Designing a minibinder against a Chloroflexota aldolase

The target is a putative 4-hydroxy-4-methyl-2-oxoglutarate aldolase from Chloroflexota, possibly a single domain of it, with this sequence: MREYPEWLSATLASDASEGKGVLPNYILPLLPGSRVVGPAYVALMSQDDNLAIRKVLEAPPEPGTVLVVAGGHASRTATVGDLLALEMQNAGLAGLITDGLVRDSREIRALEVFRVWCRGVTPTASRKDGPAVVGGRITFEETVVRDGDLVIADDDGVVIWPQEQIEILLTRAEARLQQDNERLARLRAQQR

The site consists mostly of strands and loops. Facing it is a two-helix, 64-residue minibinder, which starts as: MESEEEREARRFAEKMFKMFADYLADFFRGAPDSDDPERDLKDLEELLDNFAKSFAEYLERRRQ

Folding the sequences together gives this model.
Amino acid sequence: MREYPEWLSATLASDASEGKGVLPNYILPLLPGSRVVGPAYVALMSQDDNLAIRKVLEAPPEPGTVLVVAGGHASRTATVGDLLALEMQNAGLAGLITDGLVRDSREIRALEVFRVWCRGVTPTASRKDGPAVVGGRITFEETVVRDGDLVIADDDGVVIWPQEQIEILLTRAEARLQQDNERLARLRAQQR
Amino acid sequence: MESEEEREARRFAEKMFKMFADYLADFFRGAPDSDDPERDLKDLEELLDNFAKSFAEYLERRRQ
């Protein structure tokens, strides 16, 4: 699994892509201060149903992968609770990005590695009837996410970089960081 | 009159059609920067395969 620089933030990622690939702003970290950068594995779930996550766990992707699940924007029940979150961590997933809801938020926040971005919380469990689709391509409003795309997620949200553009966008993000650092140094010299 | 088994099959079929229809709508609407129509076709082929797998899984569950 490739490592990415610690300076890579969702803000810099968005600047590099000129705002493309930003997921809906209601998808926020369950634990403030969370950060994940890693390759996407995608799934599509039915409203109020979490069979897709069980299917992923039956044949999990490589460790360090970020599971990105669409289909929950209208759900009223939780896609993931503490036990399923622990199963995802044990399978080596670095995190979950979803437009659905979760439950057992205290227990999920206490996990050591696995981090969650979601639309919110609710105490009621989803069904497991399906249908569900795993792998390939999903969409969040206008943003397409495919298997292998780069997920950059932190307190400011989630940005997706197409797999084929990662190197170009990383170069742009680093250049923007350098410009920001120079500007910051000038502004701080003026604080007196 | 429709049995419970027929109602369950109908609900599953309706969810499947809705999921598929929503994906196709997004596919035709949501890729304004499609510089690679061959990749778009591969995405569609993979989608069709994945939906077929989901249907096959439903049939297998019903046989239990």

The target offers nonpolar surface at Leu44, Pro131 and Val133, exposed backbone nearby, and charged side chains including Lys55, Arg137, Glu142 and Arg146. All structures and changes in binding described here come from computation, not measurement. Each variant makes substitutions in the baseline, the best binder so far.

What comes of changing lysine 15 to serine, where the lysine rests against target Pro131? The variant is predicted to bind better and becomes the baseline. Ser15 keeps the proline contact, and binder Arg11 gains a salt bridge to target Asp129. The smaller side chain may let this end of the first helix settle.

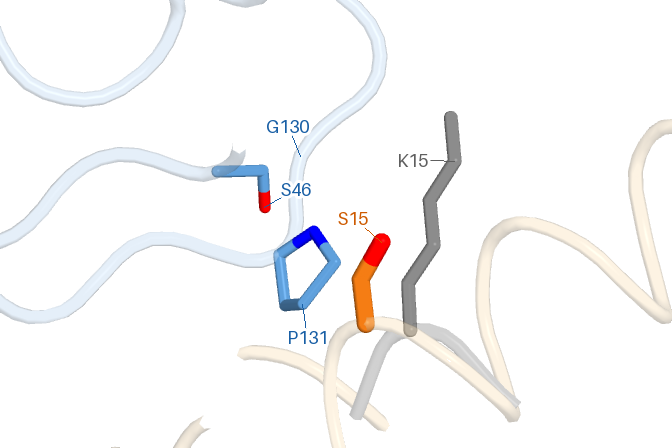
Lysine 15 to serine beside target Pro131, with the old side chain gray, the new one orange and target residues blue. Throughout, dashed lines are the polar contacts of just the one model drawn; the text goes by what most predictions agree on, which may be fewer bonds.

How about arginine 11 to glutamate, leucine 41 to methionine and asparagine 50 to arginine? Arg11 pairs with target Asp129, Leu41 has no steady partner, and Asn50 touches target Val133 and the Val134 backbone. The combination is computed to be unfavorable. Arg50 adds a hydrogen bond to the backbone of target Gly135, but Glu11 loses the salt bridge, which may outweigh that gain.

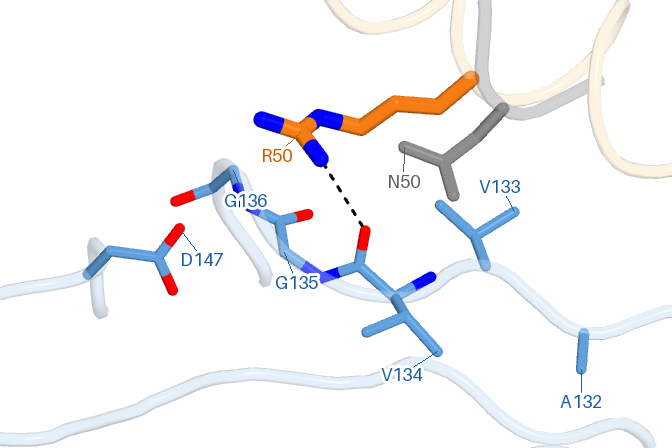
Asparagine 50 to arginine near target Val133, Val134 and Gly135.

What follows from methionine 19 to serine, glutamate 46 to threonine, asparagine 50 to serine and serine 54 to valine? Met19 covers target Leu44, Met45, Ser46 and Pro131, while the others line the target between Pro131 and Gly136. Predicted binding is far worse. No reliable placement emerges, so lost methionine packing is only one plausible cause.

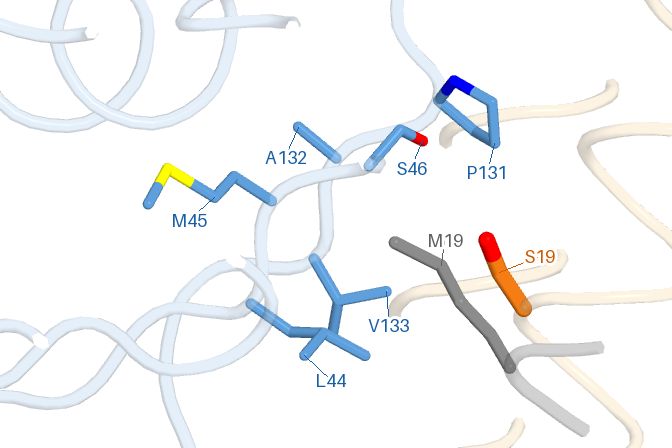
Methionine 19 to serine by target Leu44, Met45 and Pro131.

Phe12 lies on target Gly130 and Pro131, and Asp43 forms salt bridges with target Arg137 and Arg146. What if we change phenylalanine 12 to tyrosine and aspartate 43 to valine? This variant is far inferior by the score, and its position on the target is uncertain. Valine cannot pair with the arginines, though the tyrosine hydroxyl could also contribute.

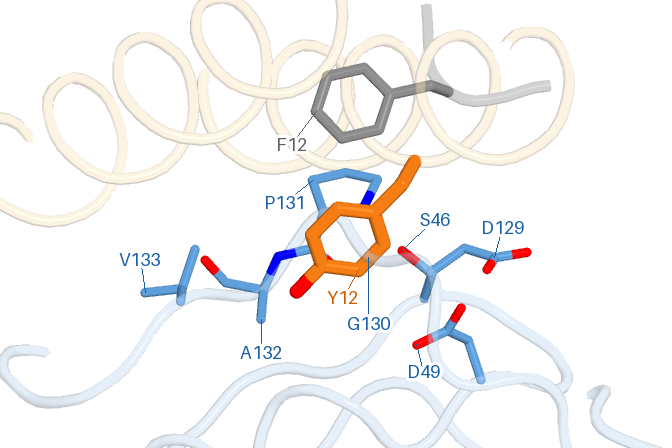
Phenylalanine 12 to tyrosine, overlaid on the earlier pose, near target Gly130 and Pro131.

How do glycine 30 to threonine, leucine 47 to asparagine, asparagine 50 to arginine and glutamate 57 to aspartate fare? Gly30 has no steady contact, Leu47 and Asn50 touch target Val133, and Glu57 pairs with target Lys55. The set is computed to be favorable, and all four carry forward. Thr30 hydrogen-bonds to target Arg137, Asn47 to that residue's backbone, and Arg50 to the backbone of target Val134 and Gly135. Asp57 retains the salt bridge. The added hydrogen bonds probably help, but no substitution can take sole credit.

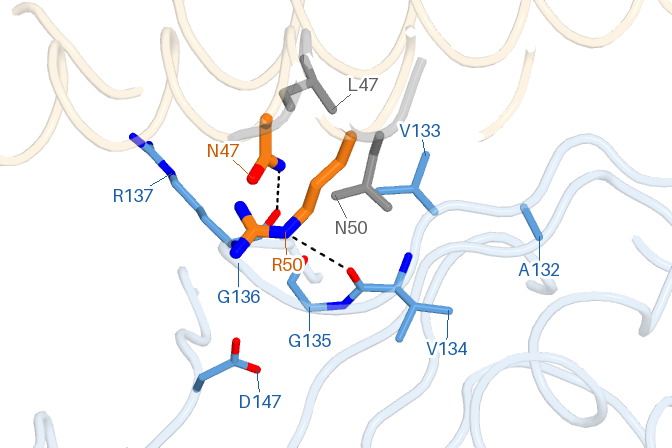
Asparagine 50 to arginine and leucine 47 to asparagine along target Val133 through Arg137.

Does arginine 61 to lysine matter, given that the arginine hydrogen-bonds to the backbone of target Asp129 but sits near positively charged target Lys55? Predicted binding is about the same, so Arg61 stays. The lysine only grazes target Lys128, and losing both a bond and a repulsion may even out.

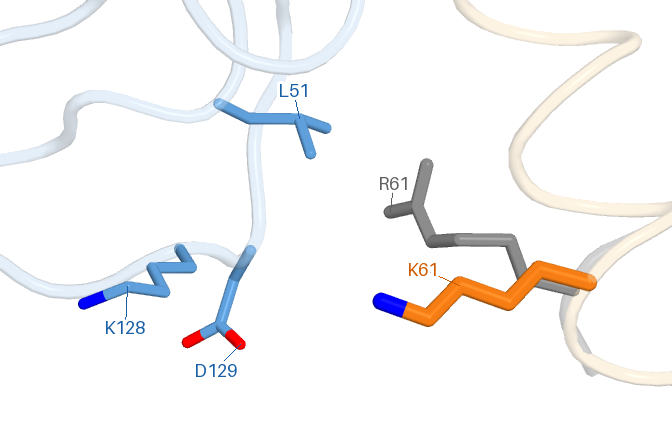
Arginine 61 to lysine near target Lys128 and Asp129.

What about arginine 29 to leucine, phenylalanine 51 to arginine and arginine 61 to isoleucine? The two original arginines bond to the target backbone at Glu141 and Asp129, and Phe51 leans on target Val133. The variant is predicted to bind far worse. Ile61 finds target Leu51, but both backbone bonds vanish, as do the contacts of binder Phe27 and Thr30 with target Arg137. Placing charged Arg51 against the valine may add to the cost.

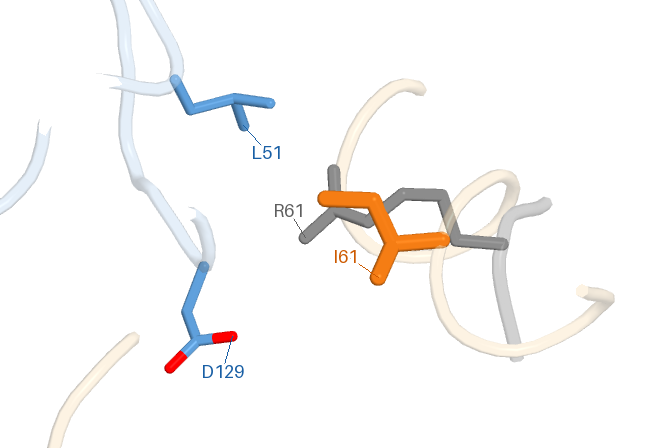
Arginine 61 to isoleucine near target Leu51 and Asp129.

Met16 touches target Pro131, and Ser54 bonds to the backbone of target Ala132. What happens with methionine 16 to phenylalanine and serine 54 to tryptophan? The pair is inferior by the score. Trp54 spreads over target Gly130 through Ala132 without the hydrogen bond, Phe16 hardly reaches the proline, and binder Phe12 loses its contacts. The bulky tryptophan may be crowding its neighbors out.

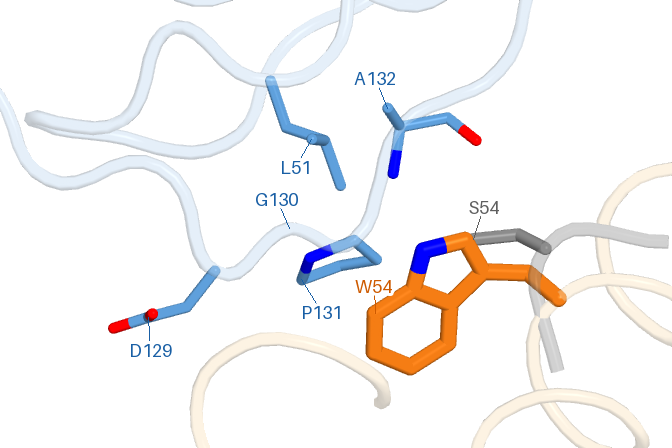
Serine 54 to tryptophan by target Gly130, Pro131 and Ala132.

What is the effect of phenylalanine 27 to alanine with threonine 30 to tryptophan, when both original residues engage target Arg137? It is computed to be unfavorable. Neither replacement holds a steady contact, suggesting that a ring one turn along cannot make up for the lost packing and hydrogen bond.

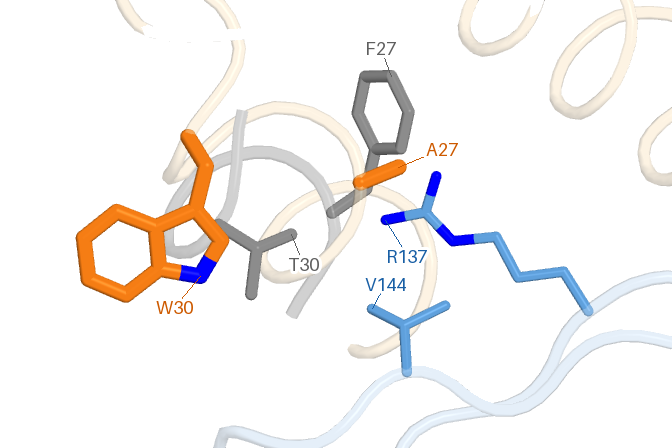
Threonine 30 to tryptophan and phenylalanine 27 to alanine near target Arg137 and Val144.

How does the binder respond to phenylalanine 12 to tyrosine, phenylalanine 27 to aspartate and arginine 29 to asparagine? These positions meet target Pro131, Arg137 and the Glu141 backbone, respectively. It is predicted to bind far worse. Tyr12 keeps its packing and Asp27 forms a salt bridge with target Arg137, while Asn29 loses the backbone bond. The new charge pair apparently fails to repay what is removed.

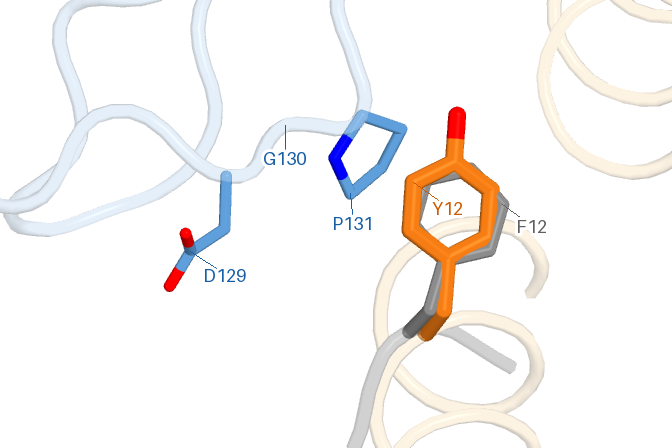
Phenylalanine 12 to tyrosine beside target Asp129, Gly130 and Pro131.

And phenylalanine 12 to methionine, methionine 16 to isoleucine and phenylalanine 27 to tyrosine? The first two positions share target Pro131, and the third rests on target Arg137. By the score, this variant is inferior. Ile16 and Tyr27 keep their partners but Met12 disengages, so a flat ring may suit the target's glycine and proline surface better than a flexible chain.

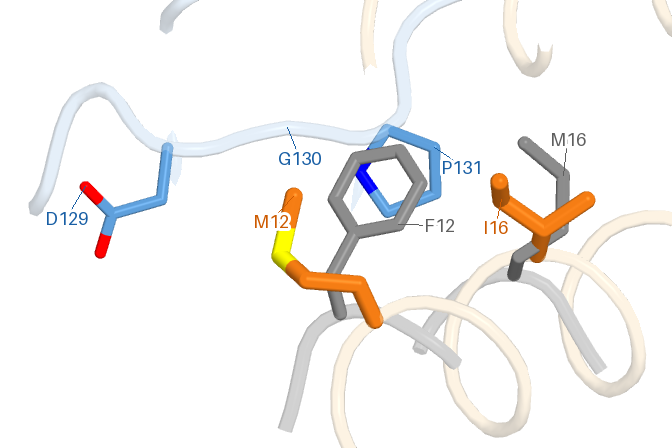
Phenylalanine 12 to methionine and methionine 16 to isoleucine by target Gly130 and Pro131.

Where do aspartate 26 to asparagine, arginine 29 to leucine, asparagine 47 to threonine and aspartate 57 to asparagine lead? Their target partners are, in order, Thr139, the Glu141 backbone, the Arg137 backbone and Lys55. Predicted binding is worse. Asn26 keeps its contact, but both backbone bonds and the salt bridge disappear, which probably explains the decline.

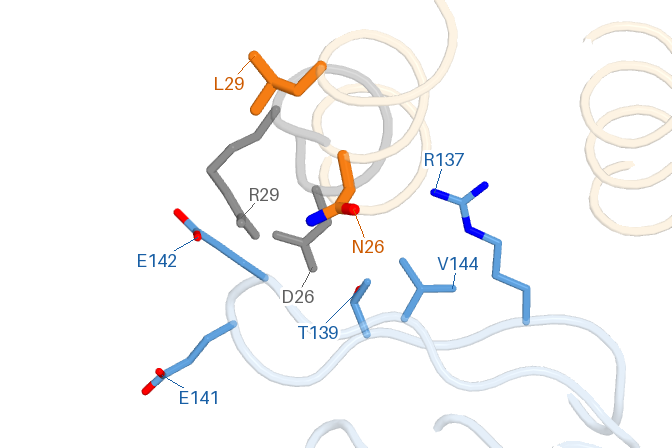
Aspartate 26 to asparagine and arginine 29 to leucine near target Thr139 and Glu141.

What if methionine 16 to phenylalanine comes with aspartate 33 to lysine? Met16 sits on target Pro131, while Asp33 has no lasting partner. The variant is superior by the score and becomes the baseline. Phe16 lies against the proline, and Lys33 forms a salt bridge with target Glu142. Aromatic rings pair well with proline and the charge reversal suits an acidic loop, so either could be responsible.

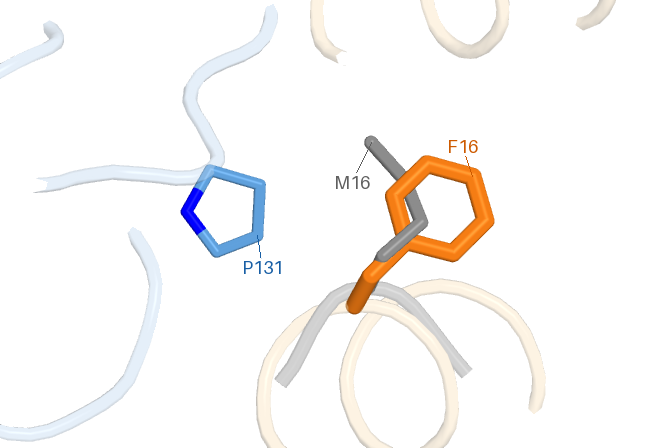
Methionine 16 to phenylalanine beside target Pro131.

How do tyrosine 23 to glutamate, alanine 31 to aspartate and arginine 39 to aspartate play out? Tyr23 contacts target Leu44, Ala31 brushes target Arg137, and Arg39 lies against target Arg146 while pairing with target Glu164. The set is computed to be unfavorable. None of the new acids forms a salt bridge, and binder Lys33 and Asp40 lose theirs. Negative charge seems to need precise placement, even near arginines.

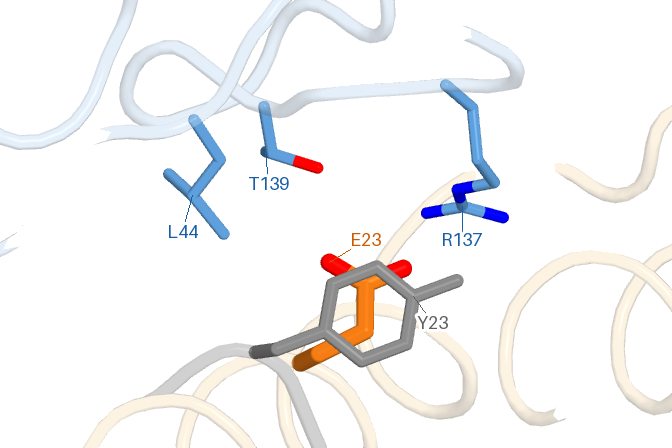
Tyrosine 23 to glutamate near target Leu44, Arg137 and Thr139.

What do phenylalanine 55 to valine, tyrosine 58 to phenylalanine and arginine 62 to leucine do? Of these, only Tyr58 reaches the target, skimming its Asp129. The variant is predicted to bind better, and all three are kept. None of the new side chains makes a steady contact, although binder Met19 regains target Met45 and binder Ser54 regains its bond to target Ala132. The contacts offer no direct explanation.

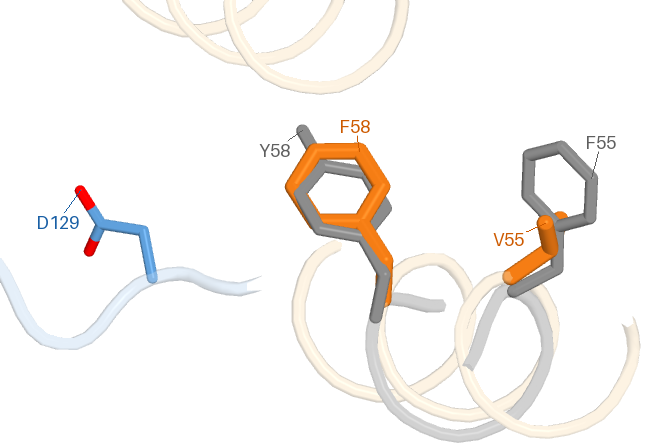
Tyrosine 58 to phenylalanine and phenylalanine 55 to valine, shown with target Asp129.

Met19 now nestles between the target's Leu44 to Ser46 and Pro131 to Val133 stretches, and Asp43 still bridges target Arg137 and Arg146. What results from methionine 19 to tyrosine and aspartate 43 to tryptophan? The pair is computed to be strongly unfavorable, with no dependable bound arrangement. Tyrosine may not fit the methionine's space, and tryptophan removes a well-placed charge.

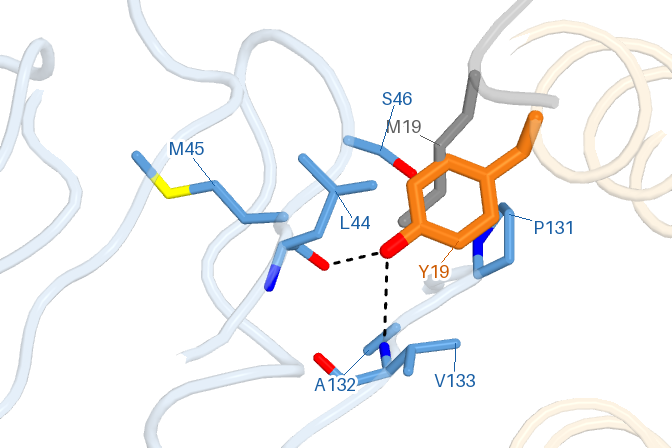
Methionine 19 to tyrosine among target Leu44, Met45, Pro131 and Val133.

What does phenylalanine 27 to aspartate do alone, replacing the ring that rests on target Arg137? Predicted binding is far worse. Asp27 makes a salt bridge to the arginine, yet binder Met19 loses target Met45, Ala132 and Val133. The ring's broad contact may help seat the whole first helix in a way that a short acid cannot.

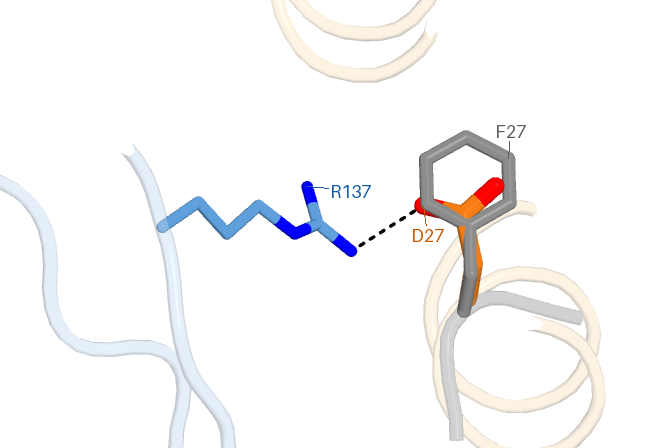
Phenylalanine 27 to aspartate beside target Arg137.

The best design is the baseline that gained Val55, Phe58 and Leu62, which also carries Ser15, Phe16, Thr30, Lys33, Asn47, Arg50 and Asp57. It is predicted to bind far better than the start, and its sequence is: MESEEEREARRFAESFFKMFADYLADFFRTAPKSDDPERDLKDLEENLDRFAKSVADFLERLRQ

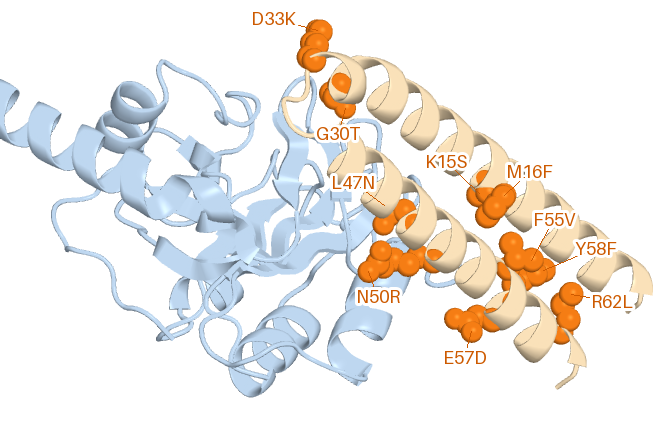
The final complex, with the target pale blue, the binder pale orange and side chains that differ from the start as orange spheres.

Against this target, the predictions favor a binder that surrounds target Pro131 with phenylalanines at 12 and 16, a small residue at 15 and a flexible methionine at 19. They favor Phe27 against target Arg137, with Asp40 and Asp43 pairing with target Arg137 and Arg146. Only the choices at 15 and 27 rest on single substitutions, and the rest are inferred from grouped changes and contacts.

Around that core, the favored binder hydrogen-bonds to target Arg137 through Thr30 and to the target backbone through Arg29, Asn47, Arg50 and Ser54. It sets a positive charge at 33 opposite target Glu142 and a negative one at 57 opposite target Lys55. The predictions argue against an acid at 27 and, less directly, against tryptophan at 30 or 54, a charge at 51, added acids at 23, 31 and 39, and giving up Met19 or Asp43.